Nanobody design against a BlaI family transcriptional regulator

The target was a bacterial transcriptional regulator of the BlaI family, or possibly one domain of it. The site lay mainly on two neighbouring helices and the loop between them, a surface mixing charged side chains with small or hydrophobic ones.

Target sequence: MAKSKLLPLAEGQLEIMEIVWKGGEVTVGEVWKALSARRRVARNTVQTTLQRLKEQGWLHSRTDSHAHRYRAAVPREATVRNMLRRLVDVVFSGSTEGLLAALLDRRTVSPEEAARIRTLIDRAERKRP

Starting nanobody (VHH) sequence: DVQLQESGGGSVQAGGSLTLSCTASGLISGISVMGWYRQAPGKERELIATIFPKDYTNYKDSVQGRFIITRDNTGDNTKSTVTLQMNRLKPEDTAVYYCNTFNRNTDKDTWGQGTRVTVSS

Predicted structure:
Amino acid sequence: MAKSKLLPLAEGQLEIMEIVWKGGEVTVGEVWKALSARRRVARNTVQTTLQRLKEQGWLHSRTDSHAHRYRAAVPREATVRNMLRRLVDVVFSGSTEGLLAALLDRRTVSPEEAARIRTLIDRAERKRP
Amino acid sequence: DVQLQESGGGSVQAGGSLTLSCTASGLISGISVMGWYRQAPGKERELIATIFPKDYTNYKDSVQGRFIITRDNTGDNTKSTVTLQMNRLKPEDTAVYYCNTFNRNTDKDTWGQGTRVTVSS
């Protein structure tokens, strides 16, 4: 099946996609319960959002005896990578350094986290073709 | 027809810890989410913690980092037990705590009878 271009996720849609990626295959009620631990949300709003995500190509659904079940059509890793690429390209003019500077600007980084970040950078440098 | 048995409540001084337990038995096929609600005097019942089949957990912000929900289905597929470890308790945690189960096939909740927790300053 040819890959179609997916529209960017709104923040509320991304929140729901995170629940689906972690849960695997979920029902409207399960997503609603996960969201309700943090904020008030109507169950019908969750149902409508899941249907829209399906229509946009983010989710697949199937129906069992009582309910629609939803699963992600696009892997989380690929989605996050594409979101970061778009952010770098659109907001930071293609500058990965610009993104990193913005992320670190008002943040204290522990020595342990700094070491892990340096390791990631070293690994990325070694993967050069 | 699901039966819930709750235990572990009581009184504790601020800063202390309590562990609540809830065991679901009977027709537990289809139970996917288990969790805890609480109701403080004069307030509405609120969802505070849930655990999903893959041990994915969600917490209300006011308990995040202090409460830990776990589930144990060990050795007996006729029962399912959920546990809420409550640490660094505060007077505002005083409430009746209700175990809840959700059946993904029927879209229905089952509720425990409630367990009183009192935290004194």

Residues are numbered sequentially along each chain, without an antibody numbering scheme. All structures were predicted, and every effect came from comparing computed interfaces, not from measurement. Each trial was made on, and compared with, the best design so far, called the baseline.

Trial 1. Arginine in place of Lys54, in CDR2, was expected to leave the complex about as strong as before. Lysine had only grazed target Lys22, Gly23 and Gly24, and arginine did the same while also brushing Trp21. A few contacts appeared elsewhere, but exchanging one long positive side chain for another at the rim seemed to matter little. It was not kept.

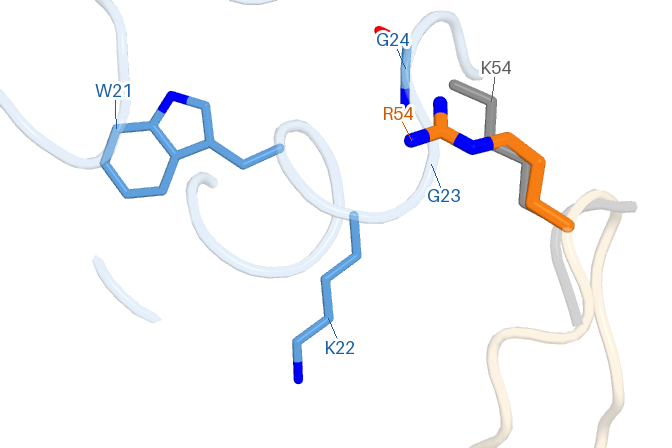
Arginine in place of Lys54 beside target Trp21, Lys22, Gly23 and Gly24, with the old side chain gray, the new one orange and target residues blue. Dashes in these pictures mark polar contacts in a single prediction; the text follows the consensus of the predictions, so the two can differ.

Trial 2. With glutamine in place of Asn58, in CDR2, the binder was predicted to bind more readily. Asparagine had hardly reached target Ala34 and Ala37. Glutamine, one carbon longer, rested against Ala34 and hydrogen-bonded to its backbone, while binder Lys54 settled onto target Gly23. The closer fit against the helix may have helped in this setting. This variant became the baseline.

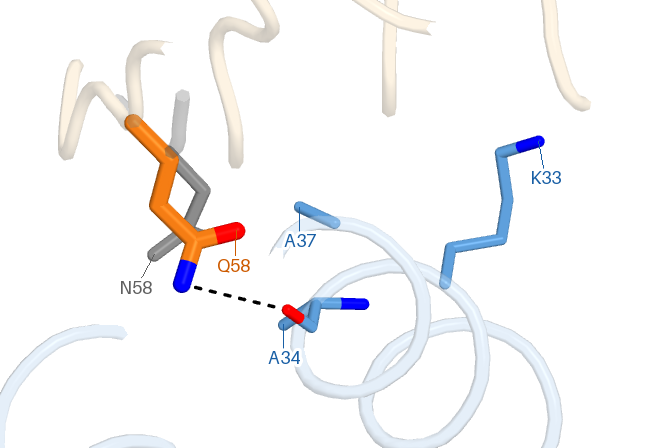
Glutamine in place of Asn58, with target Lys33, Ala34 and Ala37.

Trial 3. The variant with lysine in place of Phe52 (CDR2) and valine in place of Asn100 (CDR3) was predicted to bind far less strongly than the baseline. The phenylalanine had lain against target Lys33 and Ala34, whereas the asparagine had only skimmed Lys33. The variant could not be placed reliably on the target. Trading an aromatic ring for a positive charge beside a target lysine was a plausible cause, but neither mutation was tested alone. Both were dropped.

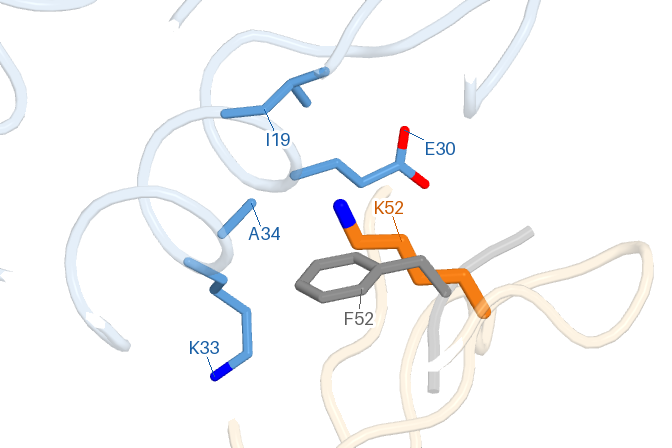
Lysine in place of Phe52, laid onto the earlier pose, with target Ile19, Glu30, Lys33 and Ala34.

Trial 4. Introducing arginine in place of Ser32 (CDR1) and histidine in place of Phe102 (CDR3) raised the predicted affinity. Serine had hydrogen-bonded to target Glu30. Arginine formed a salt bridge with it, lay against Gly23 and hydrogen-bonded to the backbones of Gly23 and Glu25, as its long reach and multiple donors allow. Histidine kept the old ring's packing on target Gly29 and Glu30 but not on Lys33. Elsewhere, binder Tyr37 hydrogen-bonded to target Lys33, and binder Gln58 traded its bond to target Ala34 for one to Glu15. Neither mutation could be credited alone, and both entered the baseline.

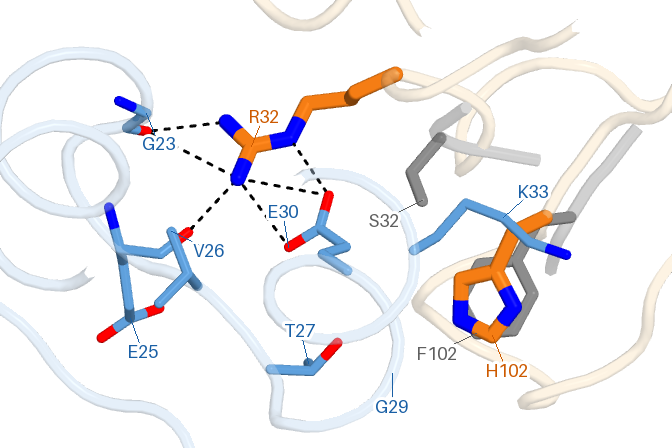
Arginine in place of Ser32 and histidine in place of Phe102, with target Gly23, Glu25, Gly29, Glu30 and Lys33.

Trial 5. Serine in place of Gly30, in CDR1, left an about equally good binder in the prediction. Neither residue made steady contact with the target, so the added hydroxyl apparently had nothing to engage. Glycine was retained.

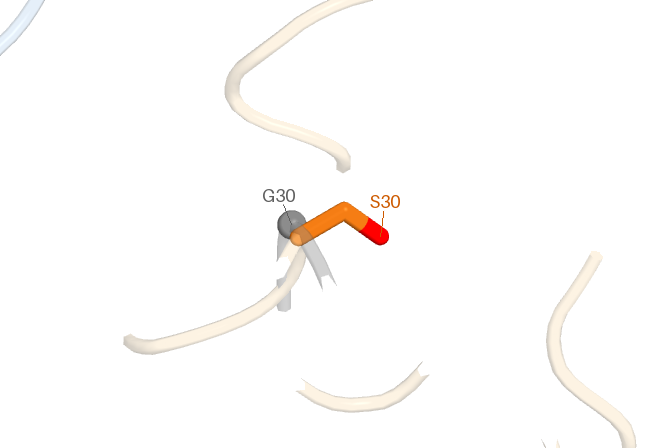
Serine in place of Gly30, with no target residue near enough to be drawn.

Trial 6. Leucine in place of Gln58 roughly matched the baseline in computed binding. Glutamine had hydrogen-bonded to target Glu15 and leaned on Leu35 and Arg38. Leucine could form no such bond but packed against Ala34 and Arg38, while binder Thr50 and Phe52 picked up further packing. Nonpolar contact may have made up for the lost bond. Glutamine stayed.

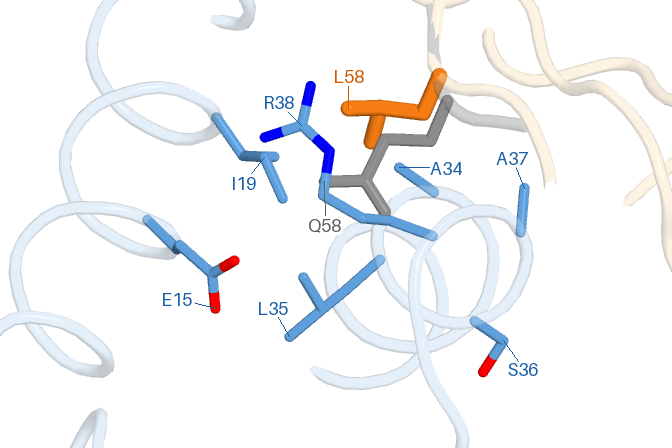
Leucine in place of Gln58, with target Glu15, Ala34, Leu35 and Arg38.

Trial 7. Glutamate in place of Asp107, in CDR3, was expected to leave the strength of the complex essentially unchanged. Both acids formed a salt bridge with target Arg43, whose flexible side chain could presumably accommodate either length. Aspartate stayed.

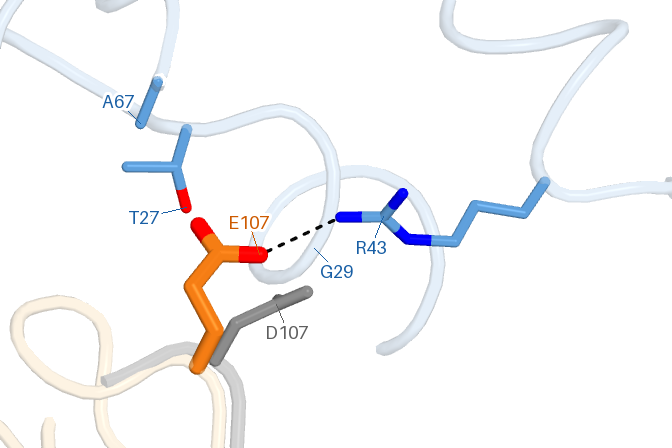
Glutamate in place of Asp107, with target Thr27, Gly29, Arg43 and Ala67.

Trial 8. With aspartate in place of Tyr56, in CDR2, the binder was predicted to bind far less readily. The tyrosine had covered target Ile19 and Lys22. Aspartate formed a salt bridge with Lys22 but left Ile19, and the pose shifted, taking binder Arg32 away from target Gly23 and Glu25. New contacts elsewhere did not compensate. This patch seemed to need a broad side chain against its nonpolar atoms more than an opposite charge. The mutation was dropped.

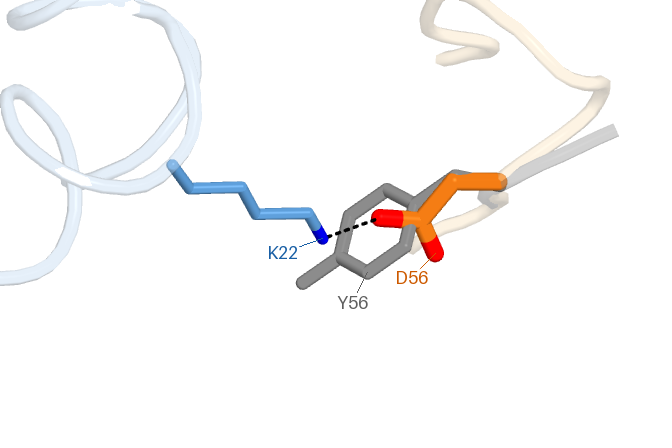
Aspartate in place of Tyr56 beside target Lys22, with the old binder laid onto the new pose.

Trial 9. The variant with phenylalanine in place of Ser29 (CDR1) and aspartate in place of Gln58 was modelled as binding far less strongly. The serine had had no steady target partner, while the glutamine had bonded to target Glu15. No dependable pose emerged. Aspartate might have been repelled by Glu15, or the bulky ring might have disturbed CDR1; the trial could not distinguish these. Neither was kept.

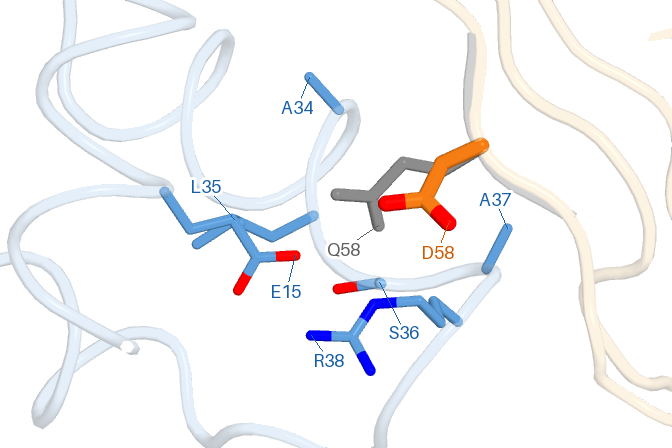
Aspartate in place of Gln58, laid onto the earlier pose, with target Glu15, Leu35 and Arg38.

Trial 10. Introducing glutamine in place of Tyr56 and tyrosine in place of Asp107 sharply lowered the predicted affinity. Binder position 56 lost its packing on target Ile19 and Lys22, position 107 lost its salt bridge to Arg43, and the nanobody adopted a different pose. There the glutamine scarcely met target Arg40, while the new tyrosine lay on Ile19, Lys22 and Ala34 and hydrogen-bonded to Arg38. A ring thus covered the same patch again, but from an arrangement that fared much worse. Either mutation could have contributed, and both were dropped.

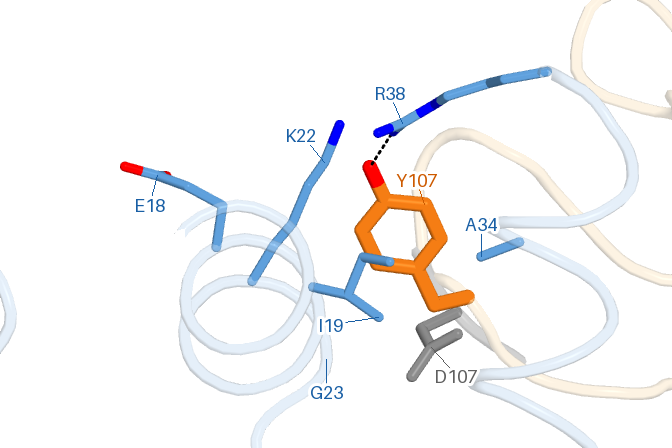
Tyrosine in place of Asp107 near target Ile19, Lys22, Ala34 and Arg38, with the old binder laid onto the new pose.

Trial 11. Tyrosine in place of Arg104, in CDR3, left a weaker predicted binder. Arginine had formed a salt bridge with target Glu30 and a hydrogen bond to the Glu25 backbone, despite sitting near the like charge of Arg69. Tyrosine hydrogen-bonded to Glu25 and packed against Val26, Thr27 and Arg69, but the salt bridge was gone and binder Arg32 lost its hold on target Gly23. Pairing with Glu30 appeared to be worth more than the added packing and the relief from repulsion. Arginine stayed.

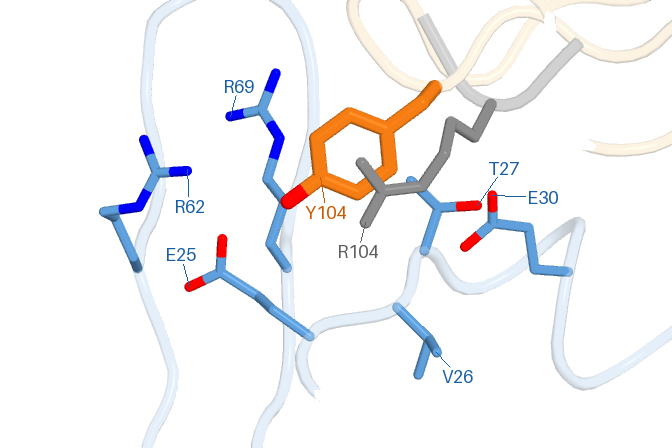
Tyrosine in place of Arg104, with target Glu25, Val26, Thr27, Glu30 and Arg69.

Trial 12. Lysine in place of Arg32 together with proline in place of Val33, both in CDR1, fell far below the baseline in computed binding. The arginine had tied together target Gly23, Glu25 and Glu30, and the valine had rested on Lys33 and Ala34. The variant had no credible placement on the target. Lysine keeps the charge but cannot spread hydrogen bonds as widely, and proline constrains the backbone, so either might have been responsible. Both were discarded.

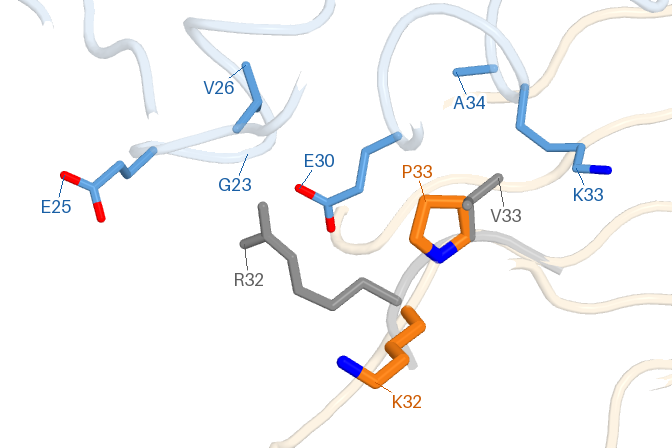
Lysine in place of Arg32 and proline in place of Val33, laid onto the earlier pose, with target Gly23, Glu25, Glu30, Lys33 and Ala34.

Trial 13. Glycine in place of Pro53 (CDR2) with asparagine in place of Gln58 was expected to leave the complex about as stable as before. Proline had only brushed target Lys22, and glycine made no steady contact. Asparagine gave up the bond to target Glu15 but hydrogen-bonded to Arg38 and the Ala34 backbone. Binder Asp55 gained a salt bridge to target Lys22, while binder Asn105 lost its bond to target Arg69. Asparagine thus engaged the helix better than in the starting design, perhaps because its surroundings had changed. The baseline stood.

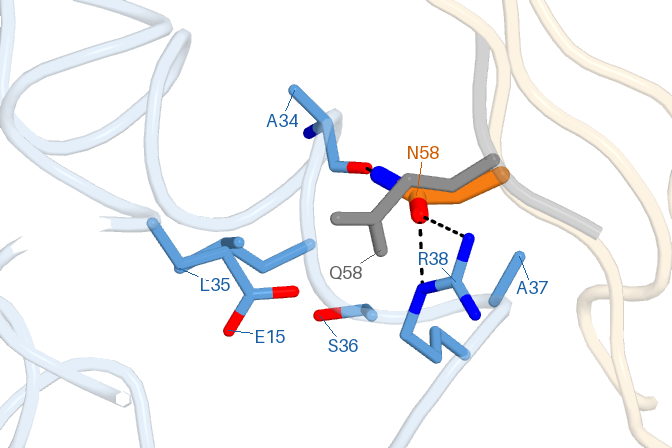
Asparagine in place of Gln58, with target Glu15, Ala34, Leu35 and Arg38.

Trial 14. With glutamate in place of Tyr59, in CDR2, the binder was predicted to bind much as before. Both residues lay at the fringe of target Ala37 and Arg38, and the new acid formed no salt bridge with the arginine. It was not adopted.

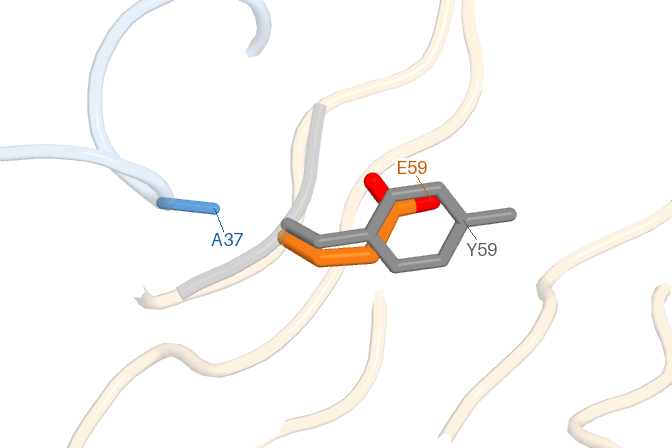
Glutamate in place of Tyr59, with target Ala37.

Trial 15. The variant with serine in place of Arg32 and isoleucine in place of Val33 was modelled as binding far less strongly. Serine hydrogen-bonded to target Glu30 but lacked arginine's salt bridge and its reach to Gly23 and Glu25. Isoleucine packed on Glu30 and Lys33, where valine had met Lys33 and Ala34. The pose shifted, and binder Thr50 lost its contacts with target Lys33 and Ala34. Losing the arginine's network was a likely factor, though the larger isoleucine could also have displaced the binder. Neither was kept.

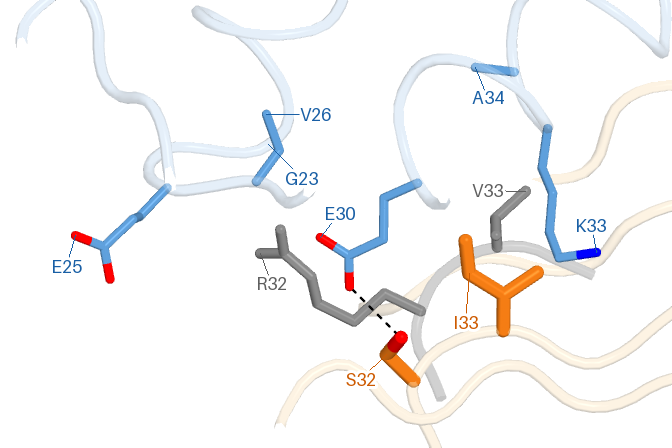
Serine in place of Arg32 and isoleucine in place of Val33, with target Gly23, Glu25, Glu30, Lys33 and Ala34.

Trial 16. Introducing aspartate in place of Val33 kept the predicted affinity about level. The pose, however, was different: valine had sat on target Lys33 and Ala34, whereas aspartate hydrogen-bonded to His60, outside the original site. The contacts did not explain the tie, which was no evidence that the original interface accepted an acid here. Valine stayed.

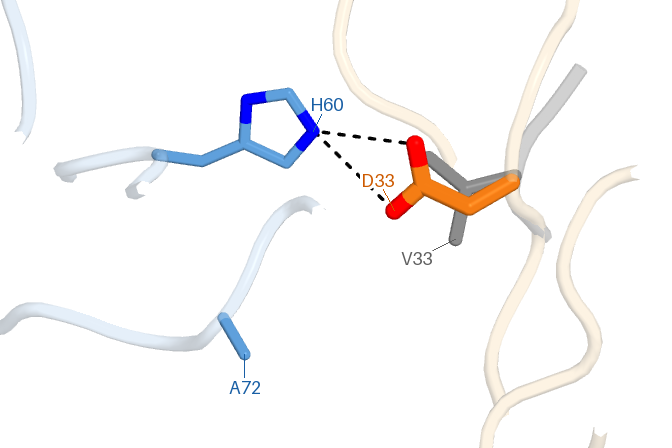
Aspartate in place of Val33 near target His60 and Ala72, with the old binder laid onto the new pose.

Trial 17. Glutamine in place of Arg32 with aspartate in place of Gln58 left a far weaker predicted binder. No trustworthy pose was found. The pair removed the positive charge that had met target Glu30 and put an acid where glutamine had bonded to target Glu15. Both changes were plausibly unfavorable, but their shares could not be separated, and both were dropped.

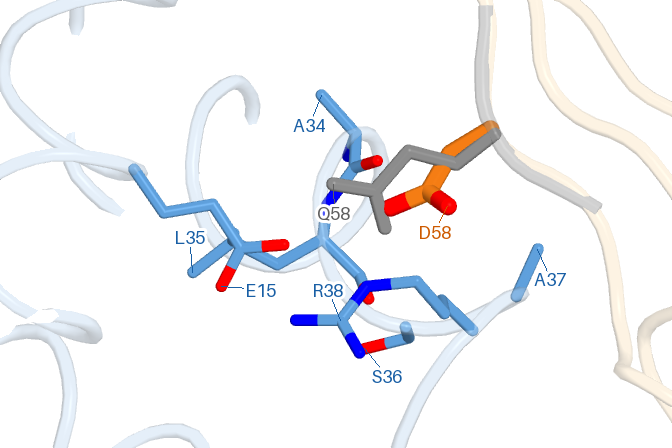
Aspartate in place of Gln58, laid onto the earlier pose, with target Glu15, Ala34, Leu35 and Arg38.

Trial 18. Aspartate in place of Thr50 (CDR2) with glutamine in place of Asn100 underperformed the baseline in computed binding. Threonine had packed on target Lys33 and hydrogen-bonded to the Ala34 backbone, and asparagine had hydrogen-bonded to Lys33. In a different pose, both new residues turned to target Arg71, aspartate through a salt bridge and glutamine through a hydrogen bond. These apparently did not replace the fit around Lys33. Neither was kept.

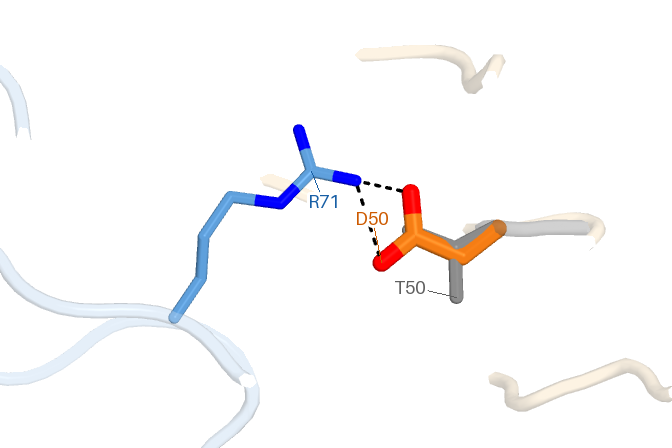
Aspartate in place of Thr50 beside target Arg71, with the old binder laid onto the new pose.

The best design overall came from trial 4, carrying arginine in place of Ser32, glutamine in place of Asn58 and histidine in place of Phe102. It was predicted to bind far better than the starting nanobody, with moderate confidence in the modelled interface.

Final sequence: DVQLQESGGGSVQAGGSLTLSCTASGLISGIRVMGWYRQAPGKERELIATIFPKDYTQYKDSVQGRFIITRDNTGDNTKSTVTLQMNRLKPEDTAVYYCNTHNRNTDKDTWGQGTRVTVSS

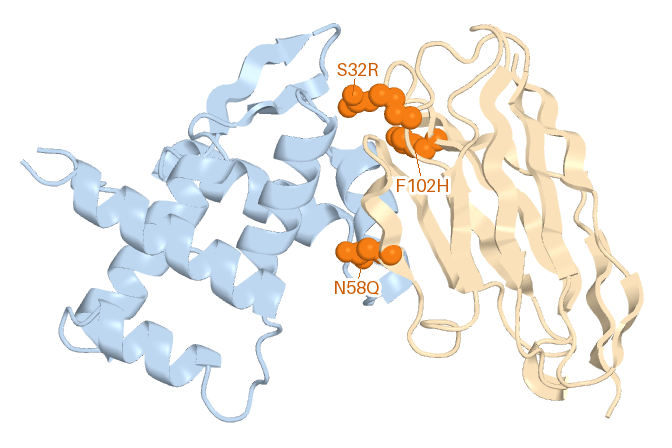
The whole final complex, with the target pale blue, the binder pale orange and the side chains that differ from the start as orange spheres.

For this target, the predictions favored long positive side chains around its Glu30 and the adjoining loop backbone, supplied by binder Arg32 and Arg104. They also favored aromatic cover for target Ile19, Lys22 and Ala34, from binder Phe52 and Tyr56. The evidence was most direct for Tyr56 and Arg104, which were each replaced alone.

In the favored pose, target Lys33 was surrounded by packing from binder Val33 and Thr50, hydrogen bonds from Tyr37 and Asn100, and a salt bridge from Asp109, while binder His102 rested on target Gly29 and Glu30. Either acid served at binder position 107, opposite target Arg43. Position 58 accepted uncharged side chains: glutamine, leucine or, alongside Gly53, asparagine. The peripheral binder positions 30, 54 and 59 were indifferent to the changes tried.

The predictions argued against trading the Tyr56 ring for a charge pair, or the Arg104 charge for a ring. They also disfavored every variant that replaced Arg32 or Phe52 or put aspartate at position 58, although each of those carried a second mutation.